Single mutations in a nanobody designed against TsaE

The target was the tRNA threonylcarbamoyladenosine biosynthesis protein TsaE from Pseudomonadota, with the sequence: MVHSPDVTAVFSLPDEAATQLLGETLAPLLQPGLVIFLEGDLGAGKTTLSRAMIRALGHRGSVKSPTYSLVEVYVISSLYLYHFDFYRFESPEEFFDAGFDEYFNDSAICLVEWPERAQGCLPPPDLRLRLHHAGLGRILEAVADTPQGQACLNALIPAMGADNSSDTPAPR

The starting nanobody, numbered sequentially and not by an antibody scheme, was: EVQLQASGGGLVQAGGSLRLSCAASRSSFPILRMGWYRQAPGKQRELVASIFDDGSTNYPDSVKGRFAISRDNAENTVYLQMNSLKPEDTAVYYCNTILSDFRQFWGQGTQVTVSS

Computed backbone of the complex, before any changes:
Amino acid sequence: MVHSPDVTAVFSLPDEAATQLLGETLAPLLQPGLVIFLEGDLGAGKTTLSRAMIRALGHRGSVKSPTYSLVEVYVISSLYLYHFDFYRFESPEEFFDAGFDEYFNDSAICLVEWPERAQGCLPPPDLRLRLHHAGLGRILEAVADTPQGQACLNALIPAMGADNSSDTPAPR
Amino acid sequence: EVQLQASGGGLVQAGGSLRLSCAASRSSFPILRMGWYRQAPGKQRELVASIFDDGSTNYPDSVKGRFAISRDNAENTVYLQMNSLKPEDTAVYYCNTILSDFRQFWGQGTQVTVSS
């Protein structure tokens, strides 16, 4: 199988404010057309990260959890952002009947929580962000498989500072 | 303060298997995450597999289904079972730990070479 090079990073997020800061830092780096998967167990911070991104892009109103509605839609100037939560997702027919496949287009950003619940319905992501519990904090593992995701992650790493990057200098 | 000793690399024919191991020295803080990375000449270092203290794992698509990470908490050792090896898996493999206080440590690396 031929596969594009992966770009990966690991971020240590010692508290909720660090998770929020990562979202605020990532938001201006997003481009229309990106598909971002948010992975991790219940309470790992996926929604905290999503809200931080949505607010940092300029949304001023409430940011409602899409857990029951499956999607919340945000229009920020001319940008569409779709925030999915598939935790309660049960049926591929529901996905296509609702027209969710059309939400994944070149003009929109898609933030997808619980993408594993909708396997087979979703396009491949540009960026996968997996949050893992670490006491009061979190570890975020990022994997970017597409050029668009790689550009985003490569910009995020220096913006978060050297100590948050996944890599130390290579050995000689 | 944590020293990592990686081993198990070598030369193997395509389709073959190798098992890497990496032993971490003792630390005052529990090891939260252990991982394997690889770097081929002229390429960036990339994550190959990670495992957390609760046993949860993560793999990029390039190795999913072929590689398996495991850890022995009593021995502070992480393993990487690599099956169905391909020439593109040729790289120096590095182990990494993140402690519960978020400090990160790297091993020296072990060479894996997969011949066609």

All structures and changes in binding described here were computed predictions, and none was measured.

In the first round, Asn58 in the nanobody's CDR2 was mutated to Asp, and the predicted interaction with the target was greatly weakened. Asn58 had formed a hydrogen bond with target Glu141, whereas the variant could not be placed reliably on the target. Aspartate is similar in size but lacks the amide's hydrogen-bond donor, and it probably set one negative charge against another.

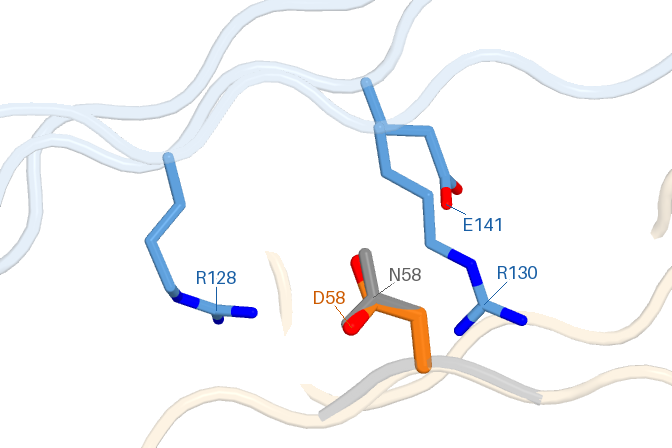
Asn58 (gray) to Asp (orange), overlaid on the earlier pose, with target Arg128, Arg130 and Glu141 in blue. Only one of the repeated predictions is pictured each time, with dashes for its possible hydrogen bonds; some don't hold up in repeat predictions, and the text doesn't count them.

Modelling in the second round suggested that Gln104 to Arg, in CDR3, loosened binding severely relative to the baseline, which was still the starting design. Gln104 had only grazed target Ser165 and Ser166, yet no credible binding mode emerged with arginine. Such slight contacts did not explain so large a loss.

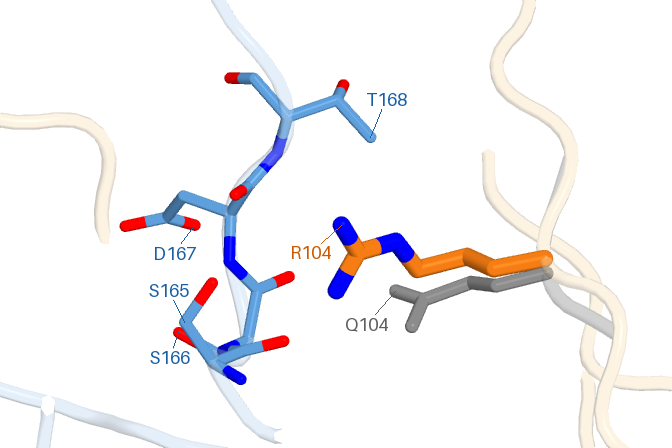
Gln104 to Arg, overlaid on the earlier pose, with target Ser165, Ser166, Asp167 and Thr168.

The third round's mutant, Ser50 to Lys in CDR2, looked like a large step backward in the predictions. The serine hydroxyl had been hydrogen-bonded to target Glu141, and with lysine the arrangement of the complex became uncertain. Although lysine could in principle pair with glutamate, its long side chain may not have fitted where a short one already reached.

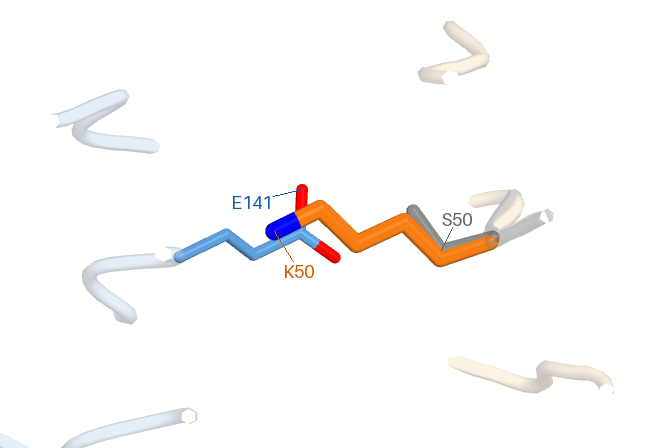
Ser50 to Lys, overlaid on the earlier pose, with target Glu141.

In the Phe52 to Leu variant of round four, the predicted interaction was much weaker. This CDR2 ring had rested against His132, Ile139 and Glu141 on the target's strands, and the variant had no dependable position. Leucine is hydrophobic too, but it is smaller and not flat, so it probably could not cover the same surface.

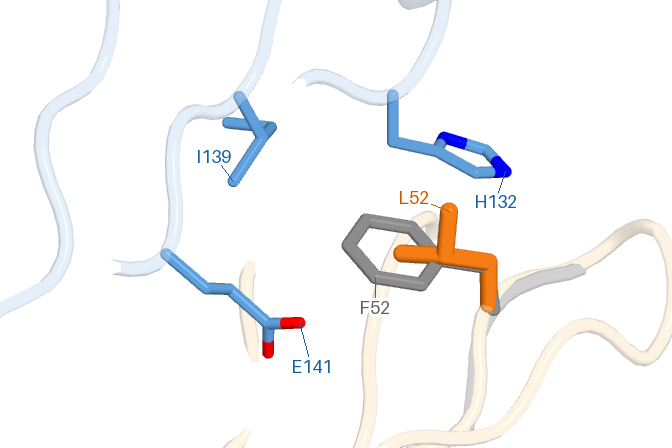
Phe52 to Leu, overlaid on the earlier pose, with target His132, Ile139 and Glu141.

The modelled complex in round five suggested that Ser56 to Lys, also in CDR2, tightened binding. Serine had only brushed target Arg130 and His132, while lysine formed a salt bridge with Asp41 in a target loop. Nanobody Asn58 also gained packing against target Arg130. The longer, positive side chain appeared to reach an acidic partner that serine could not, and this variant became the baseline.

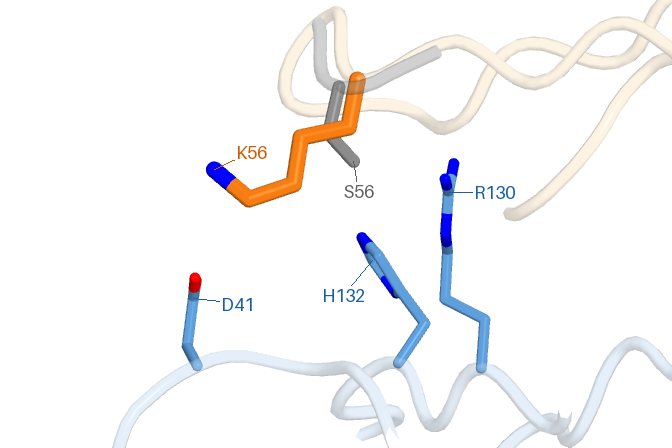
Ser56 to Lys, with target Asp41, Arg130 and His132.

Pro30 to Ser, made in CDR1 in round six, looked like a setback for predicted binding against the new baseline. Neither residue touched the target consistently, but contacts shifted elsewhere. Nanobody Leu32 and Pro60 lost their packing against target Ala134 and Asp6, respectively, although nanobody Arg33 gained contact with target Ile139 and nanobody Asp61 no longer lay near the like-charged target Asp145. Proline restricts the backbone, so it may have helped indirectly by holding CDR1 in shape.

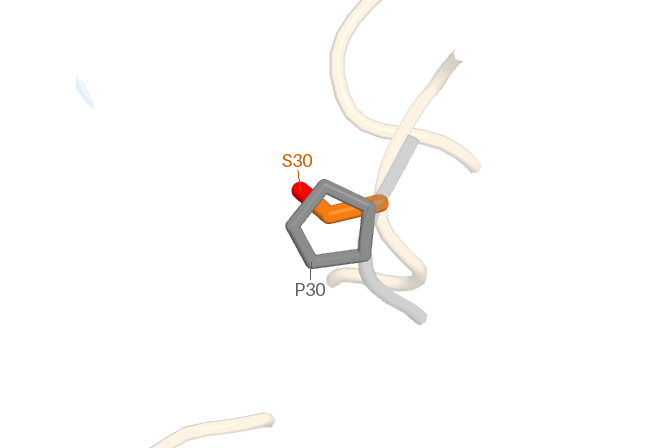
Pro30 to Ser, with no target residue close enough to be drawn.

In round seven, Phe52 was mutated to Met, and the computed interaction was sharply weakened. The ring's contacts with target His132, Ile139 and Glu141 gave way to a complex that could not be modelled with confidence. Methionine is longer and more flexible than leucine but fared similarly, which suggested that hydrophobic character alone was insufficient here.

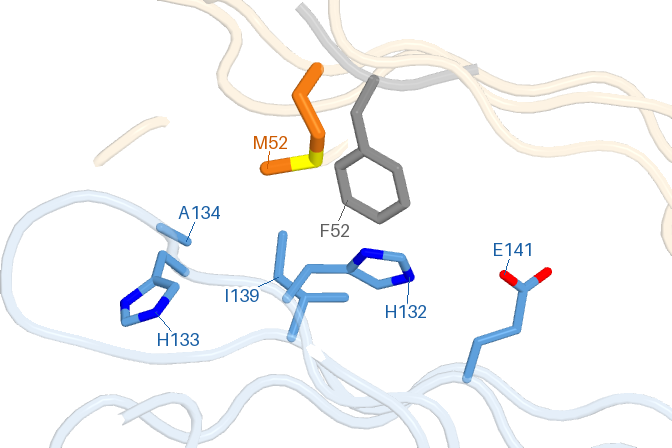
Phe52 to Met, with target His132, His133, Ala134, Ile139 and Glu141.

The model for round eight indicated that Arg33 to Glu, in CDR1, loosened binding relative to the baseline. Arginine had lain against target Val10 and formed a salt bridge with target Glu141. With glutamate the nanobody sat differently, and the new residue only skimmed target Ser12, Ala134 and Ile139. Reversing the charge probably replaced a favorable contact with Glu141 by repulsion.

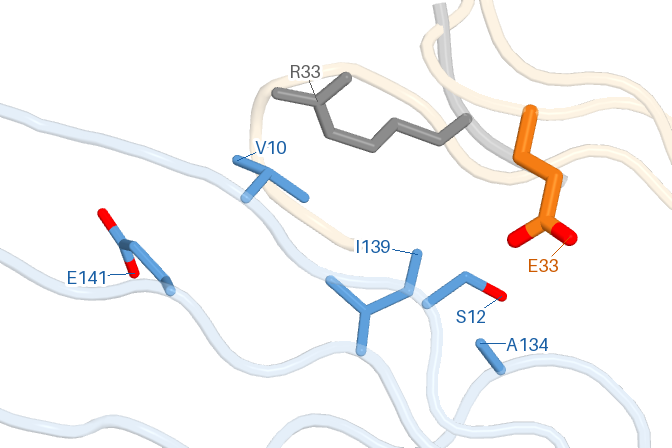
Arg33 to Glu, with target Val10, Ser12, Ala134, Ile139 and Glu141.

The Asp53 to Arg mutant of round nine appeared far worse in predicted binding. This CDR2 aspartate had made only glancing contact with target His132, and the variant found no convincing placement. The contacts offered no explanation, although a bulky residue of opposite charge might have disturbed the neighboring Phe52 and Asp54, both of which engaged target His132.

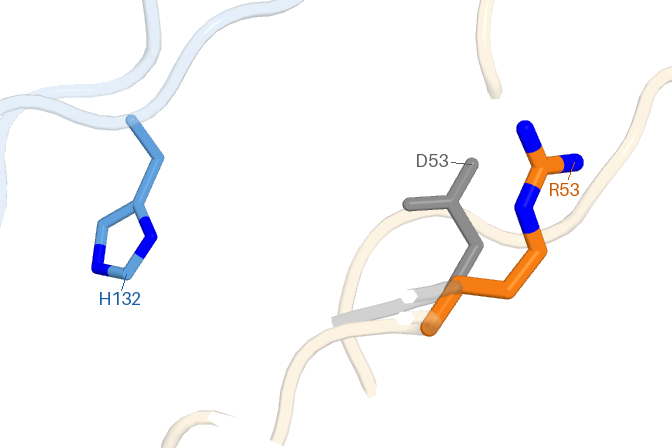
Asp53 to Arg, with target His132.

In round ten, with Phe52 mutated to Ile, the modelled interaction was greatly weakened. No reliable complex replaced the one in which the ring had covered target His132, Ile139 and Glu141. Isoleucine branches close to the backbone, unlike leucine and methionine, so their shared outcome pointed to the missing aromatic ring more than to any particular aliphatic shape.

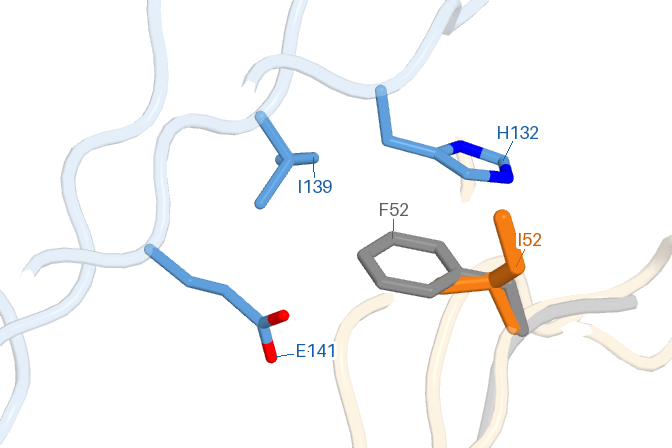
Phe52 to Ile, overlaid on the earlier pose, with target His132, Ile139 and Glu141.

Modelling in round eleven suggested that Ile98 to Pro, in CDR3, made binding far looser than in the baseline. Ile98 had made a hydrophobic contact with target Ile139, and the variant's position on the target was unresolved. Proline both shortens the side chain's reach and removes a backbone hydrogen-bond donor, so it may have cost that contact and distorted the base of the loop.

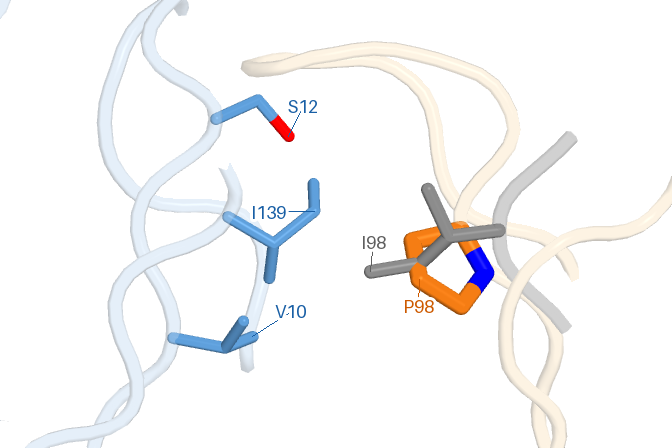
Ile98 to Pro, overlaid on the earlier pose, with target Val10, Ser12 and Ile139.

Ser50 to Asn, in round twelve, looked like a major loss of predicted binding. Where serine had bonded to target Glu141, asparagine gave no trustworthy arrangement. Asparagine can donate hydrogen bonds, as lysine can, and both are larger than serine. The position therefore seemed to need a small residue as well as a polar one.

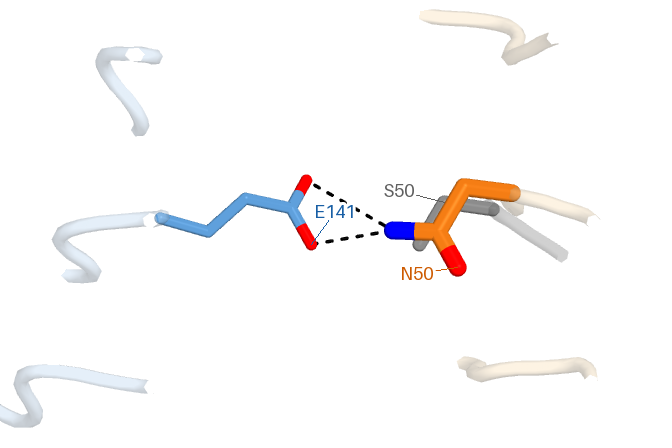
Ser50 to Asn, with target Glu141.

In the Phe102 to Ser variant of round thirteen, the predicted interaction was drastically weakened. This CDR3 ring had nestled among target Ser12, Pro14, Ala134, Gly137 and Ile139, and without it the nanobody could not be positioned with any certainty. A small polar side chain presumably left this largely nonpolar patch uncovered.

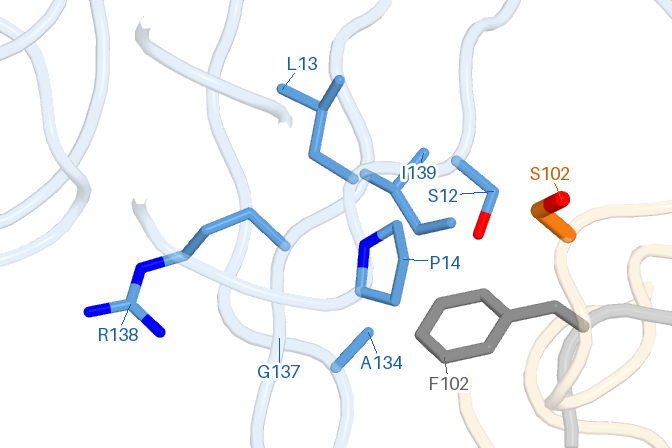
Phe102 to Ser, with target residues including Ser12, Pro14, Ala134, Gly137 and Ile139.

Round fourteen repeated Phe52 to Leu, now on the baseline carrying Lys56, and the model again indicated much looser binding. Removing the ring from target His132, Ile139 and Glu141 once more left the complex ill defined. The salt bridge available to nanobody Lys56 apparently could not compensate for that packing.

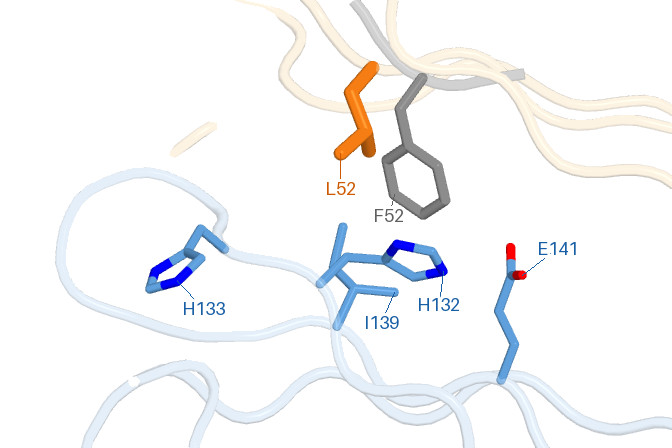
Phe52 to Leu, with target His132, His133, Ile139 and Glu141.

The Arg33 to Tyr mutant of round fifteen looked like an improvement in predicted binding, and it was kept. Tyrosine preserved the contact with target Val10, exchanged the salt bridge to target Glu141 for a hydrogen bond, and added packing against target Ile139 and Glu141. Its ring and hydroxyl probably suited this mix of nonpolar surface and carboxylate better than arginine had. Elsewhere, nanobody Gln44 gained packing against target Val7 and a hydrogen bond to target Asn154, and nanobody Ile98 reached target Ser12. Nanobody Pro60 lost contact with target Asp6, while nanobody Asp61 and Lys64 no longer lay near the like charges of target Asp145 and Arg128. These wider shifts may also have contributed.

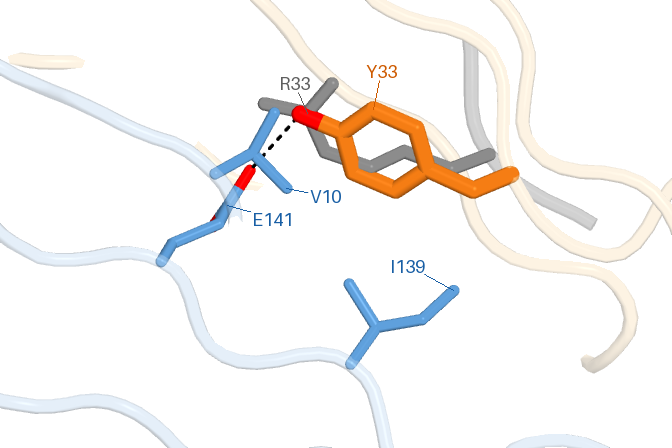
Arg33 to Tyr, with target Val10, Ile139 and Glu141.

The best design overall thus carried Ser56 to Lys and Arg33 to Tyr. It was predicted to bind far better than the starting nanobody, although its interface was modelled with only moderate confidence. Its sequence was: EVQLQASGGGLVQAGGSLRLSCAASRSSFPILYMGWYRQAPGKQRELVASIFDDGKTNYPDSVKGRFAISRDNAENTVYLQMNSLKPEDTAVYYCNTILSDFRQFWGQGTQVTVSS

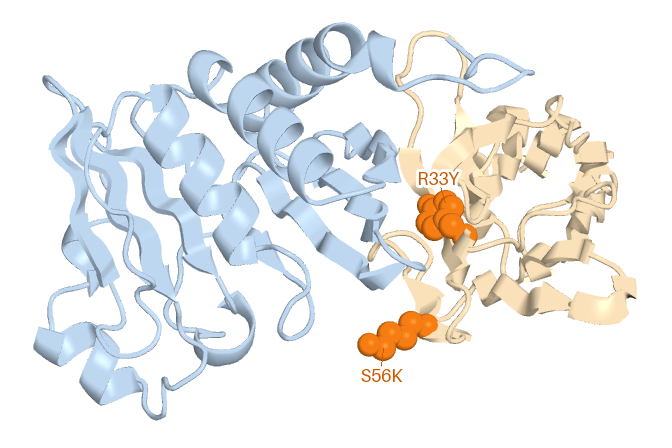
The final complex, with the target in pale blue, the nanobody in pale orange, and the mutated Tyr33 and Lys56 side chains as orange spheres.

Taken together, the predictions favored a binder that surrounded target Glu141 with hydrogen-bond donors and covered the nearby strands with aromatic and hydrophobic side chains. On the nanobody, the donors were Tyr33, a small Ser50 and a neutral Asn58. Packing came from Tyr33, Phe52 and Ile98 around target Ile139, and from Phe102 in the patch between target Pro14 and Ala134. A long, positive side chain at nanobody position 56 added a salt bridge to target Asp41.

The predictions disfavored acidic residues at nanobody positions 33 and 58, larger residues at 50, aliphatic replacements for Phe52, serine at 102 and proline at 98. They also favored retaining Pro30, Asp53 and Gln104, although only one replacement was tried for each. Having little or no contact with the target did not make a residue safe to change.